# A Small Protein on the Strands of a Runella LytTR Domain

Let's start with the surface. The target is the HTH LytTR-type domain-containing protein from Runella, and the binder covers a face built from its strands and neighboring loops. That face mixes greasy side chains, mostly leucine and methionine, with a generous scatter of arginines. LytTR domains are best known as DNA-binding modules of bacterial regulators. The binder is a minibinder of 83 residues.

Target sequence: MNALSHLPNSGNYLVLLRGRLRLRIADIVRLEADRNYTRFVLADGRALLMARTLGSFEKELSSIFFRANKSVLVNRLYIKVFAKDWLEMMDGFGVAVARRRKI
Starting binder sequence: MEPRRVDLTALGIKPEHAREVLEAAREELGLEPDEVIVEMNIRPGRRPTKRLVVAADPSELPEIARQFAEAARRLAAELERRQ

Folding the sequences together gives this model.
């Protein structure tokens, strides 16, 4: 049990497709920018691609997700190691951490 | 409330072309950004699968699937010309 399991819950779900698709926030490992599109990496091995910018999702998910750099928004629940200039996800995925985002 | 899923795997469209597929689907079907996504199942040791997932009125589902199948065939031909 990590301390992040006690964070305020603003809905448990990210709602997509005009309400027709609901993603549990705990199932989303990270979001990656693909130009003006966003790729969702899910814990069950799926990936989703949507025509919304990463920044638009950052505002909605800011309570649980950390914007590591301009291209990656990570779910804090899946961070294994957080270092000065990088972090490692529980699945071994490494992410550079931009200096401006260390606050 | 279930979104419509259109299986793209049999069309031979590679996972690395997901953005092009999504752009083509939106253009051909007149869909807004919040009405369609591309879903990929990329598990190690499994054949990749790809689906278009649309928020559609149930009365429109057969026509949307038909129109997208036609657009997907055109996209596949275009992608073959690109390498």

In the starting model, the binder's second strand runs beside the target's, pairing backbone to backbone at Leu49, Ala47 and Gly45 of the target. Binder Leu22, on the first helix, sits on target Tyr37, Leu49 and Met50. Binder Asp34 and Glu35 form salt bridges with target Arg18, and binder Glu39 forms one with target Arg46.

Every structure and every outcome here is computed, not measured: each shift in binding reflects how a structure prediction model rates the variant's interface. Whether any of these designs really binds is unknown. Each variant is compared with the template, meaning the best design so far.

1. Here's what Arg19Glu does to this binder: it is predicted to lower affinity, by a plain margin. Arg19 is on the binder's first helix, resting against target Arg35 and Tyr37 despite the like charge of Arg35. The new Glu19 gains a salt bridge with target Arg39 and touches Leu49, but its negative charge now sits near target Asp34. Contacts from binder Met1, Leu22 and Arg26 thin out too. Repulsion from Asp34 may be part of the cost. The template stays as it was.

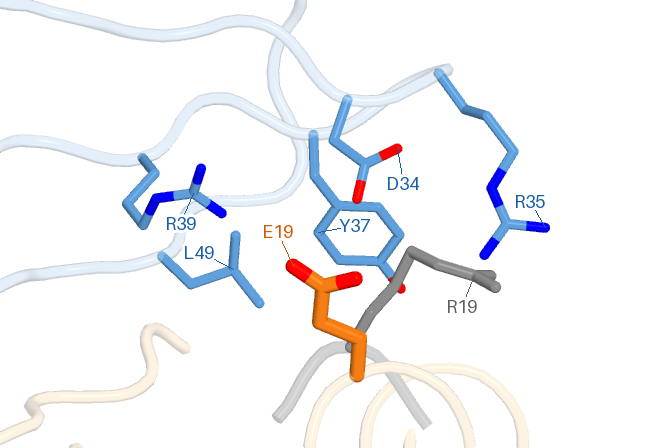
Close-up of Arg19Glu, with the old side chain in gray, the new one in orange, and target residues Asp34, Arg35, Tyr37, Arg39 and Leu49 in blue. Throughout, dashed lines are the polar contacts of just the one model drawn; the text goes by what most predictions agree on, which may be fewer bonds.

2. Probably, Leu22Lys, Asp34Glu and Val53Ile together leave the binder holding the target far less tightly, as the model sees it. In the template, Leu22 covers target Tyr37, Leu49 and Met50, Asp34 pairs with target Arg18, and Val53, on the third strand, touches target Leu17. For the variant, the model never settles on a trustworthy placement, so no new contacts can be read. A charged lysine is a likely poor match for the greasy patch under position 22, but the three replacements can't be separated. The template is unchanged.

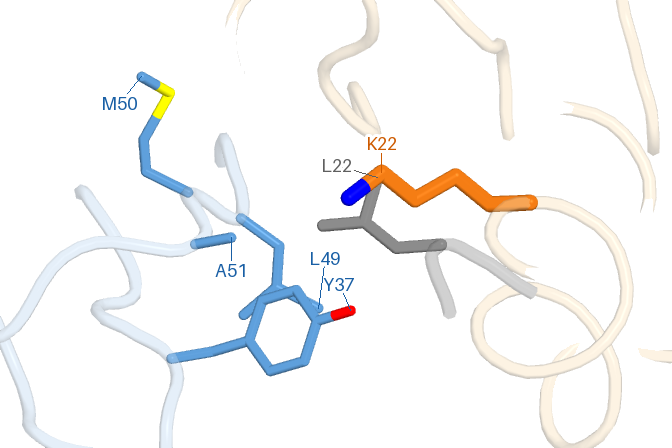
Close-up of Leu22Lys, with target residues Tyr37, Leu49, Met50 and Ala51.

3. The effect of Met40Leu on predicted binding, judged against the template, is a plain reduction. Met40 lies on the binder's second strand, where its backbone bonds to that of target Ala47 and its side chain covers the same residue. Leu40 keeps the backbone bond but loses the side-chain contact, and binder Leu22 lets go of target Met50. Both side chains are greasy, so the difference may lie in shape and reach. Met40 remains in the template.

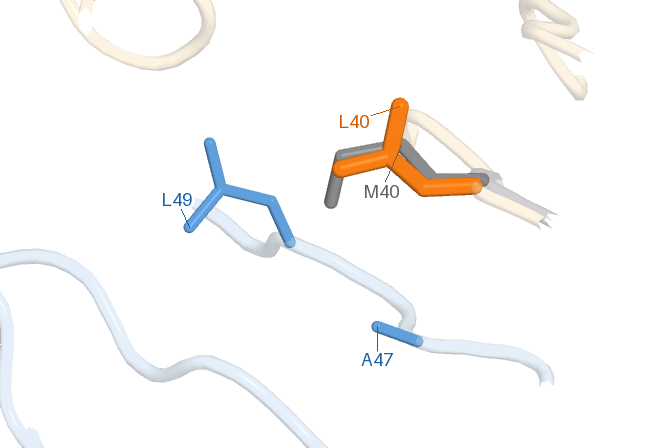
Close-up of Met40Leu, with target residues Ala47 and Leu49.

4. Once Arg5Tyr is made, the predicted interaction with the target is greatly strengthened. Arg5 is on the binder's first strand and has only marginal contact with target Leu21. Tyr5 has no steady contact with the target at all. The contacts therefore don't explain the gain, and we should leave it at that. Tyr5 joins the template.

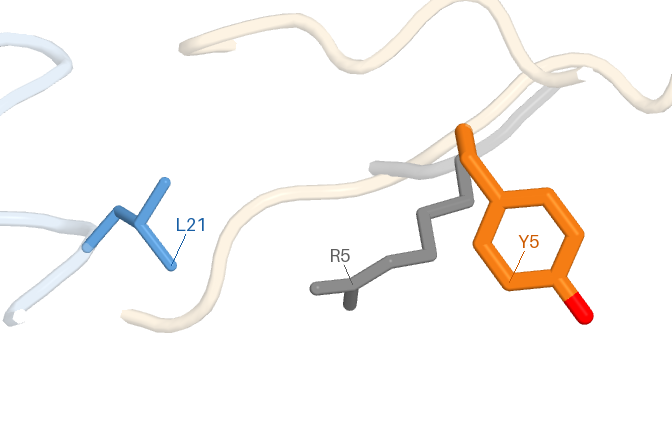
Close-up of Arg5Tyr, with target residue Leu21.

5. The predicted interface for Glu23Lys with Ile42Leu is likely about equal to the template's. Glu23, on the first helix, lies against target Tyr37, while Lys23 meets it only at the margin. Ile42, in a loop, touches target Gly45 and bonds to it through the backbone; Leu42 keeps only the backbone bond. Elsewhere, binder Arg43 gains a side-chain hydrogen bond to the backbone of target Asp44, while Arg26 loses its hydrogen bond to target Tyr37 and Asp34 loosens against target Arg18. These gains and losses may roughly cancel. Neither replacement is carried forward.

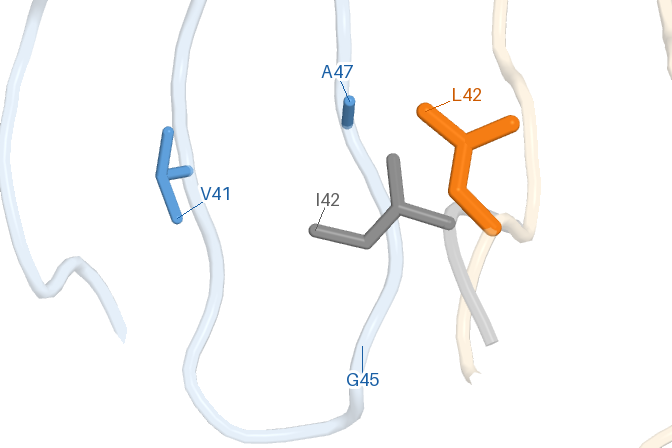
Close-up of Ile42Leu, with target residues Val41, Gly45 and Ala47.

6. With Met1Leu and Glu23Tyr, the binder is expected to bind less tightly, by a plain margin. Met1, in the opening loop, has slight contact with target Arg20, and Leu1 makes that contact firmer. On the helix, Glu23 lies well against target Tyr37, but Tyr23 hardly meets it. The weaker contact at position 23 may outweigh the gain at position 1, though the pair was only tried together. The template keeps Met1 and Glu23.

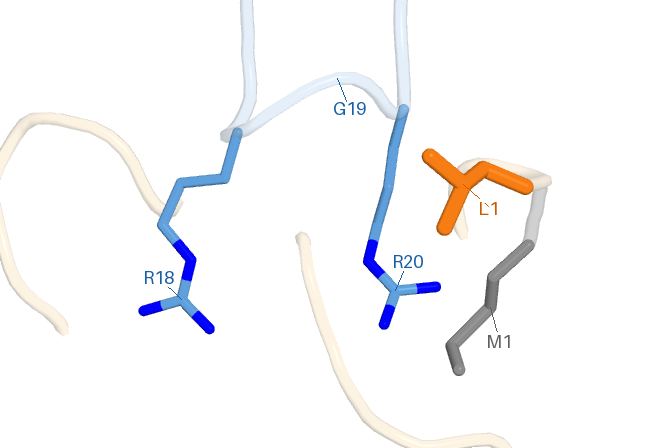
Close-up of Met1Leu, with target residues Arg18, Gly19 and Arg20.

7. Here's what Glu35Gln, Ile37Ala and Glu39Val do to this binder: together, they are predicted to lower affinity, plainly. Glu35 and Glu39 form salt bridges with target Arg18 and Arg46. Gln35 still touches Arg18 and Val39 still touches target Leu48, but both charge pairs are gone. Ala37 keeps target Leu17, Leu48 and Met50 but loses Leu16. A new hydrogen bond from the Arg43 side chain to the backbone of target Asp44 doesn't compensate. Removing negative charge opposite arginines is a likely contributor, but no single replacement can be blamed. The template stands.

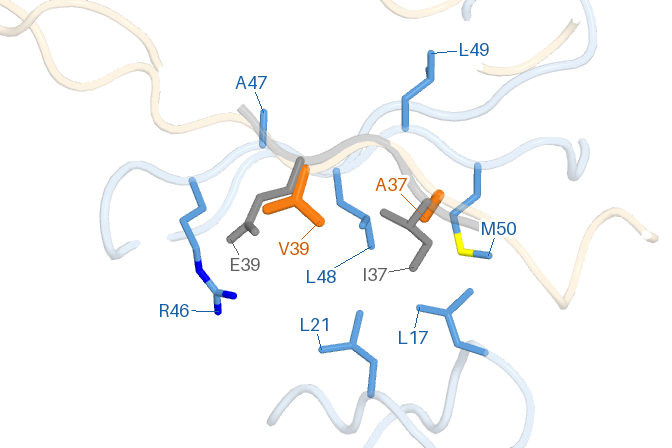
Close-up of Ile37Ala and Glu39Val, with target residues Leu17, Leu21, Arg46, Ala47, Leu48, Leu49 and Met50.

8. Probably, Ile37Leu and Ile42Pro leave the binder holding the target more tightly, a plain gain in the prediction. Ile37 is on the second strand, among target Leu16, Leu17, Leu48 and Met50; Leu37 keeps all but Leu16. Pro42 still touches target Gly45 but gives up the backbone bond there. On paper the contacts shrink, so they don't account for the gain, and the pair shares the credit. Leu37 and Pro42 both enter the template.

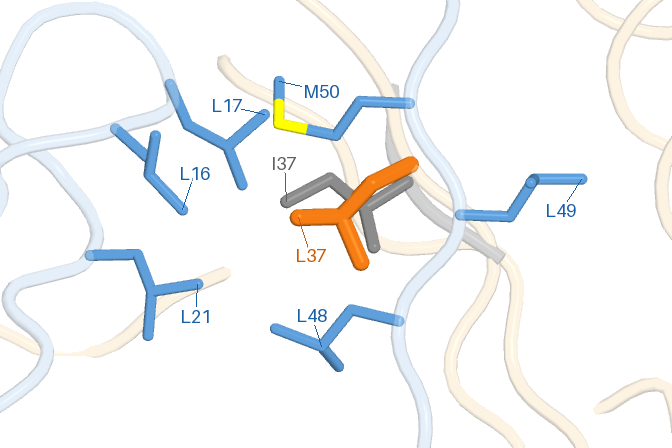
Close-up of Ile37Leu, with target residues Leu16, Leu17, Leu21, Leu48, Leu49 and Met50.

9. The effect of Met1Asn, Asp34Tyr and Ala56Glu on predicted binding, judged against the template, is a large reduction. Asn1 still touches target Arg20, and residue 56 keeps its backbone hydrogen bond to that arginine. Tyr34 lies against target Arg18 but cannot replace the salt bridge Asp34 made. Binder Asp57 also loses its salt bridge with Arg20, and binder Arg19 now sits near target Arg39, like charge to like. Lost charge pairing probably hurts, though three replacements share the result. None is kept.

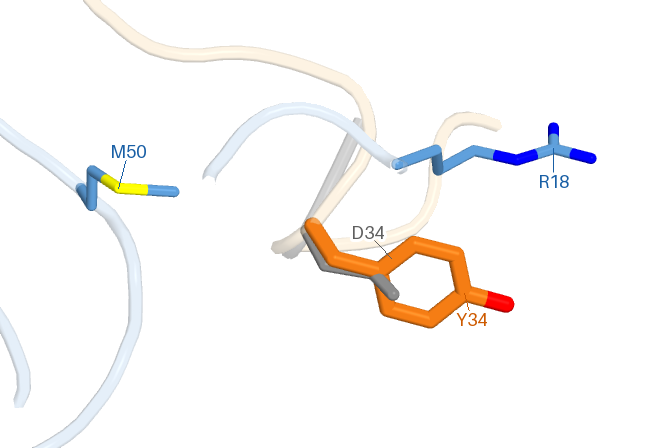
Close-up of Asp34Tyr, with target residues Arg18 and Met50.

10. Once Glu23Tyr, Glu35Leu and Val38Met are made, the predicted interaction with the target is severely undermined. Tyr23 touches target Tyr37 and Leu49 but loses the hydrogen bond Glu23 made to Tyr37. Leu35 still touches target Arg18, without the salt bridge. Met38 keeps the backbone bond to target Leu49 and adds side-chain contact. Binder Glu32 even picks up a salt bridge with Arg18, yet Leu22 loses target Tyr37 and Met50. That loosened greasy contact may matter, but the trio can't be untangled. The template is unchanged.

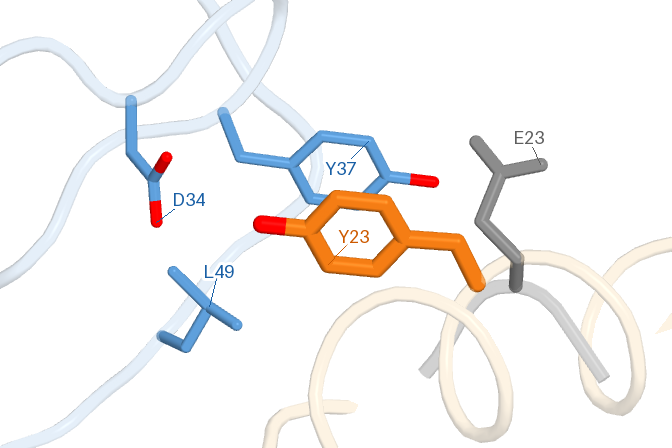
Close-up of Glu23Tyr, with target residues Asp34, Tyr37 and Leu49.

11. The predicted interface for Pro33Tyr, Asp34Tyr and Leu37Ile is likely far worse than the template's. In the template, Pro33 touches target Ala51, Asp34 pairs with target Arg18, and Leu37 covers target Leu17, Leu48 and Met50. The model gives the variant no reliable placement, so its new contacts stay unknown. Losing the negative charge opposite Arg18 is a plausible part of the trouble, but only a part. All three replacements are dropped.

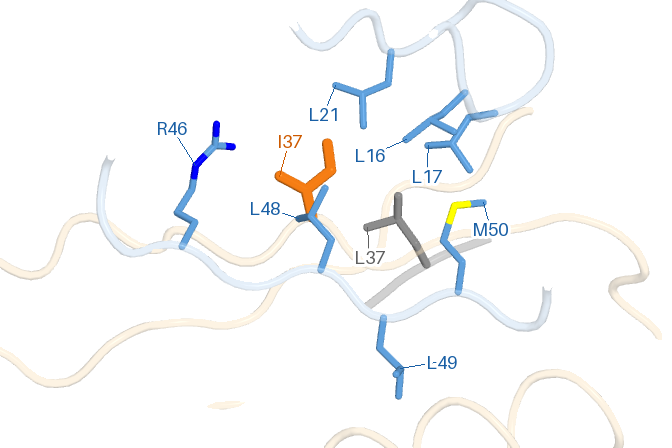
Close-up of Leu37Ile, the variant laid onto the earlier design's pose, with target residues Leu16, Leu17, Leu21, Arg46, Leu48, Leu49 and Met50.

12. With Asn41Asp and Gln67Arg, the binder is expected to bind about as tightly as before. Asn41, in a loop, touches target Arg46, and so does Asp41. Residue 67, on the second helix, has no steady contact with the target either way. Nearby, binder Arg43 gains a salt bridge with target Asp44 but also comes close to the like charge of Arg46. Those two effects may offset each other. The template keeps Asn41 and Gln67.

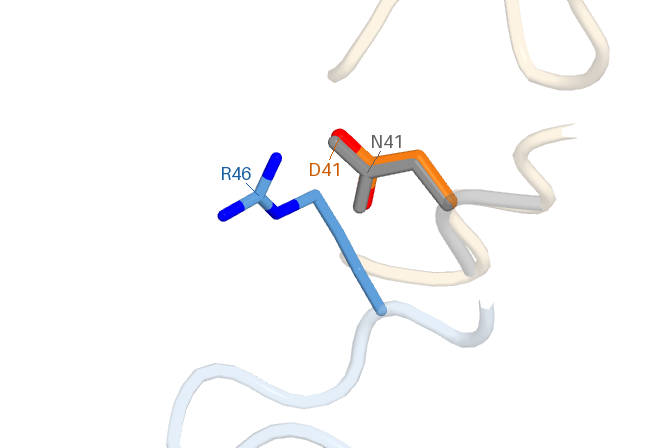
Close-up of Asn41Asp, with target residue Arg46.

13. Here's what Leu22Phe and Val54Thr do to this binder: they are predicted to lower affinity by a wide margin. Leu22 touches target Tyr37, Leu49, Met50 and Ala51; Phe22 keeps the first two and loses the others. Residue 54, on the third strand, has marginal contact with target Leu17 before and after. Binder Glu23 loses its hydrogen bond to Tyr37, and Ala56 loses its backbone bond to target Arg20. The bulkier ring may fit this patch less well, though Val54Thr came along with it. The template holds.

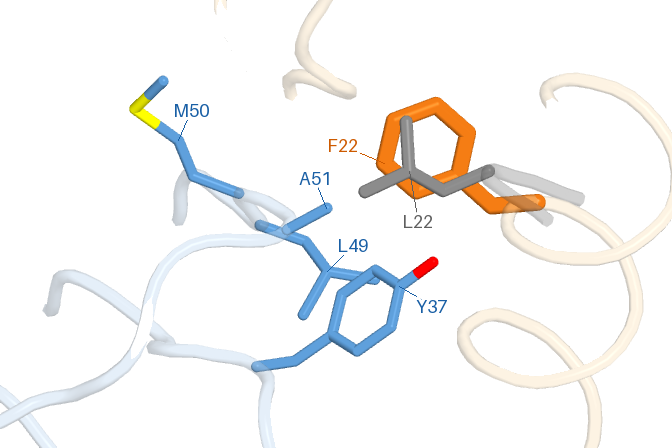
Close-up of Leu22Phe, with target residues Tyr37, Leu49, Met50 and Ala51.

14. Probably, Glu23Arg, Glu39Asp and Met40Tyr leave the binder holding the target more tightly, a plain predicted gain. Arg23 has only marginal contact with target Tyr37, where Glu23 had a hydrogen bond. Asp39 keeps the salt bridge with target Arg46 and the contact with Leu48. Tyr40 keeps everything Met40 had at target Ala47 and adds a hydrogen bond to target Arg39. That polar addition may help, but these contacts alone can't divide the credit. All three enter the template.

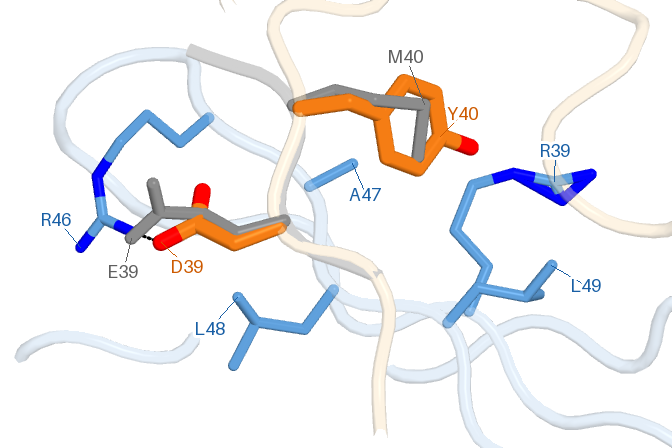
Close-up of Met40Tyr and Glu39Asp, with target residues Arg39, Arg46, Ala47, Leu48 and Leu49.

15. The effect of Tyr40Met on predicted binding, judged against the template, is a large reduction. This variant tests position 40 alone. Met40 retains the backbone bond and side-chain contact at target Ala47 but loses the hydrogen bond to target Arg39. Binder Arg26 and Pro42 also lose contacts, at target Ala51 and Ala47. Tyrosine's polar group is a likely reason it does better here. Tyr40 stays.

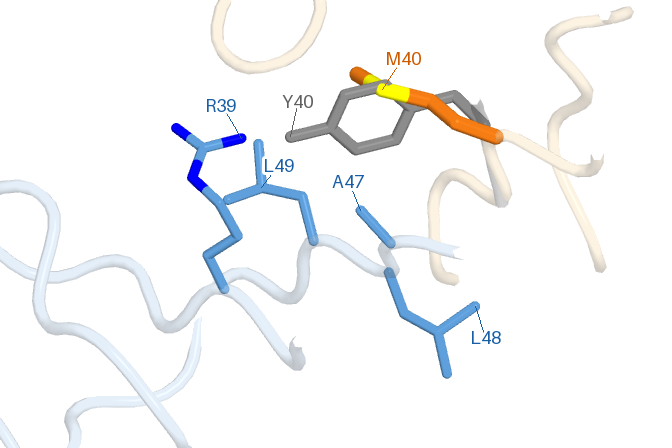
Close-up of Tyr40Met, with target residues Arg39, Ala47, Leu48 and Leu49.

16. Once Arg26Gly is made, the predicted interaction with the target is plainly undermined. Arg26, on the first helix, lies against target Ala51. Glycine has no side chain to do that, and binder Leu22 loses Ala51 as well. The lost coverage probably explains some of the drop. Arg26 stays in the template.

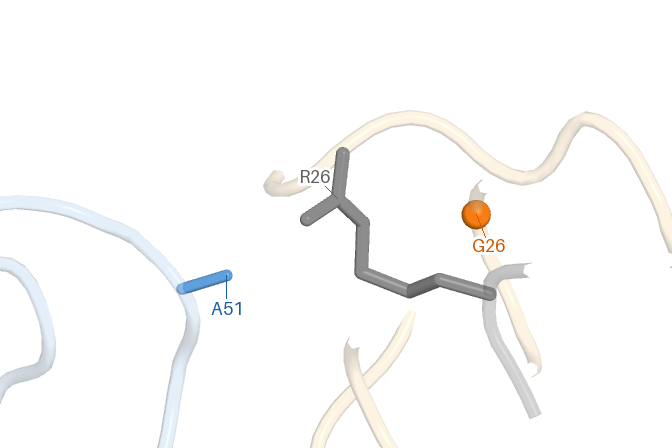
Close-up of Arg26Gly, with target residue Ala51.

17. The predicted interface for Arg23Glu with Tyr40Met is likely far worse than the template's. Glu23 regains its contact with target Tyr37, but Met40 again lacks the hydrogen bond to target Arg39. Tyr40Met alone already brings a large predicted loss, so it probably accounts for much of this one. Restoring Glu23 is no rescue. The template keeps Arg23 and Tyr40.

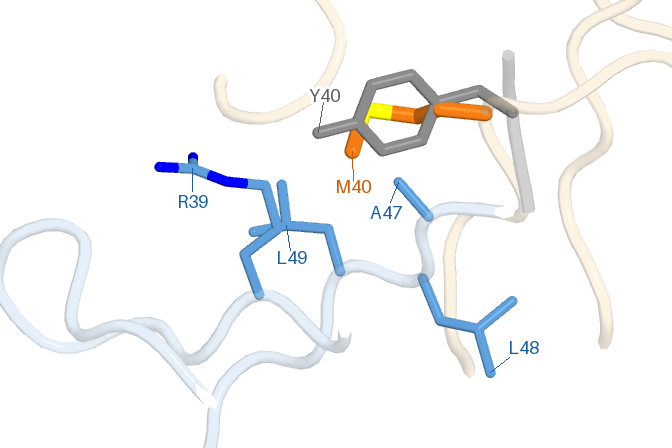
Close-up of Tyr40Met, made here alongside Arg23Glu, with target residues Arg39, Ala47, Leu48 and Leu49.

18. With Val36Met and Tyr40Met, the binder is expected to bind far less tightly. Residue 36, on the second strand, has marginal contact with target Leu17 and Met50 whether it is valine or methionine. At position 40, the hydrogen bond to target Arg39 disappears once more, again the likelier source of the loss. Neither replacement is kept.

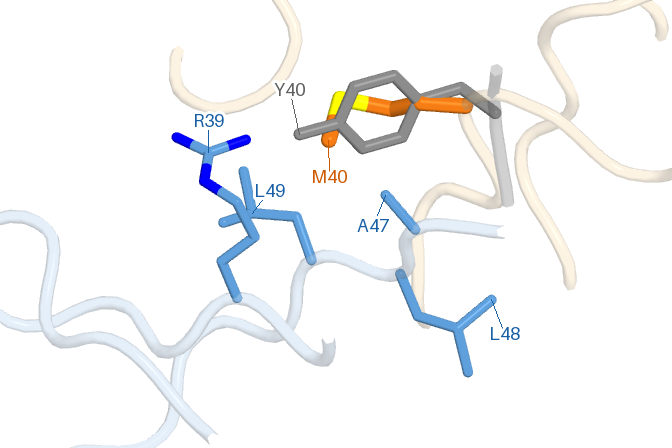
Close-up of Tyr40Met, made here alongside Val36Met, with target residues Arg39, Ala47, Leu48 and Leu49.

19. Here's what Val38Phe does to this binder: it is predicted to lower affinity, by a plain margin. Val38 is on the second strand, and its backbone bond to target Leu49 survives the change. Phe38 gains no side-chain contact, while binder Arg51 moves near the like charge of target Arg46. That repulsion may contribute, but the contacts give only a partial account. Val38 stays.

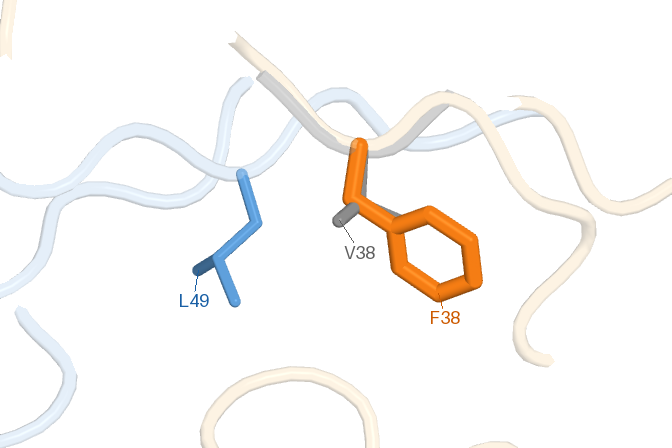
Close-up of Val38Phe, with target residue Leu49.

The overall best is therefore the template that emerged from variant 14, carrying Arg5Tyr, Glu23Arg, Ile37Leu, Glu39Asp, Met40Tyr and Ile42Pro. Its predicted binding is far better than the starting design's.

Final binder sequence: MEPRYVDLTALGIKPEHAREVLRAAREELGLEPDEVLVDYNPRPGRRPTKRLVVAADPSELPEIARQFAEAARRLAAELERRQ

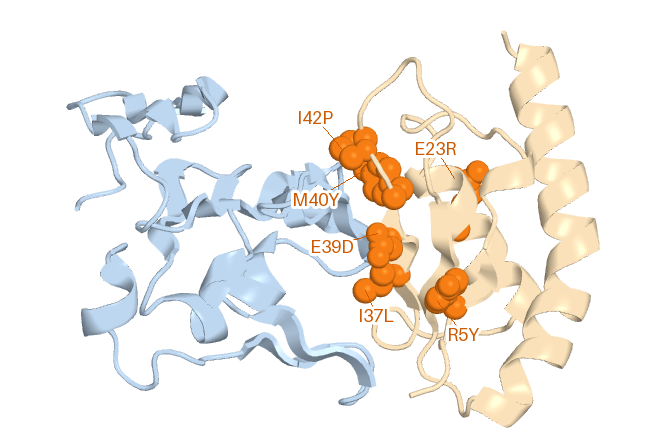
The whole final complex, with the target in pale blue, the binder in pale orange, and the side chains that differ from the start as orange spheres.

So what does this target want from a binder? The predictions favor a greasy center with charge placed around it. At position 22, leucine suits target Tyr37, Leu49, Met50 and Ala51; lysine and phenylalanine both appear in variants with large losses, though never alone. At position 37, leucine against target Leu17, Leu48 and Met50 belongs to the best design, while the evidence against alanine and isoleucine comes from combinations.

The target's arginines call for negative partners. Acids at 34 and 35 face Arg18, an acid at 39 faces Arg46, and Asp57 pairs with Arg20. Every variant that removes the acid at 34, 35 or 39 is predicted to do worse, always with other replacements present.

The clearest single position is 40. Tyrosine, which reaches target Arg39 and covers Ala47, is strongly preferred over methionine, and leucine also fell short of methionine in the earlier template. The predictions also favor arginine at 19, near target Asp34 and Tyr37, arginine at 26 against Ala51, and valine at 38, where the backbone bonds to Leu49. Position 23 seems more forgiving, although tyrosine there appears only in losing combinations.

What to avoid, then, is a negative charge at 19, a bare glycine at 26, extra bulk at 38, and the loss of acids facing arginines. Two gains remain unexplained by contacts: Tyr5, and the pairing of Leu37 with Pro42. They are worth keeping as predictions, without a story attached.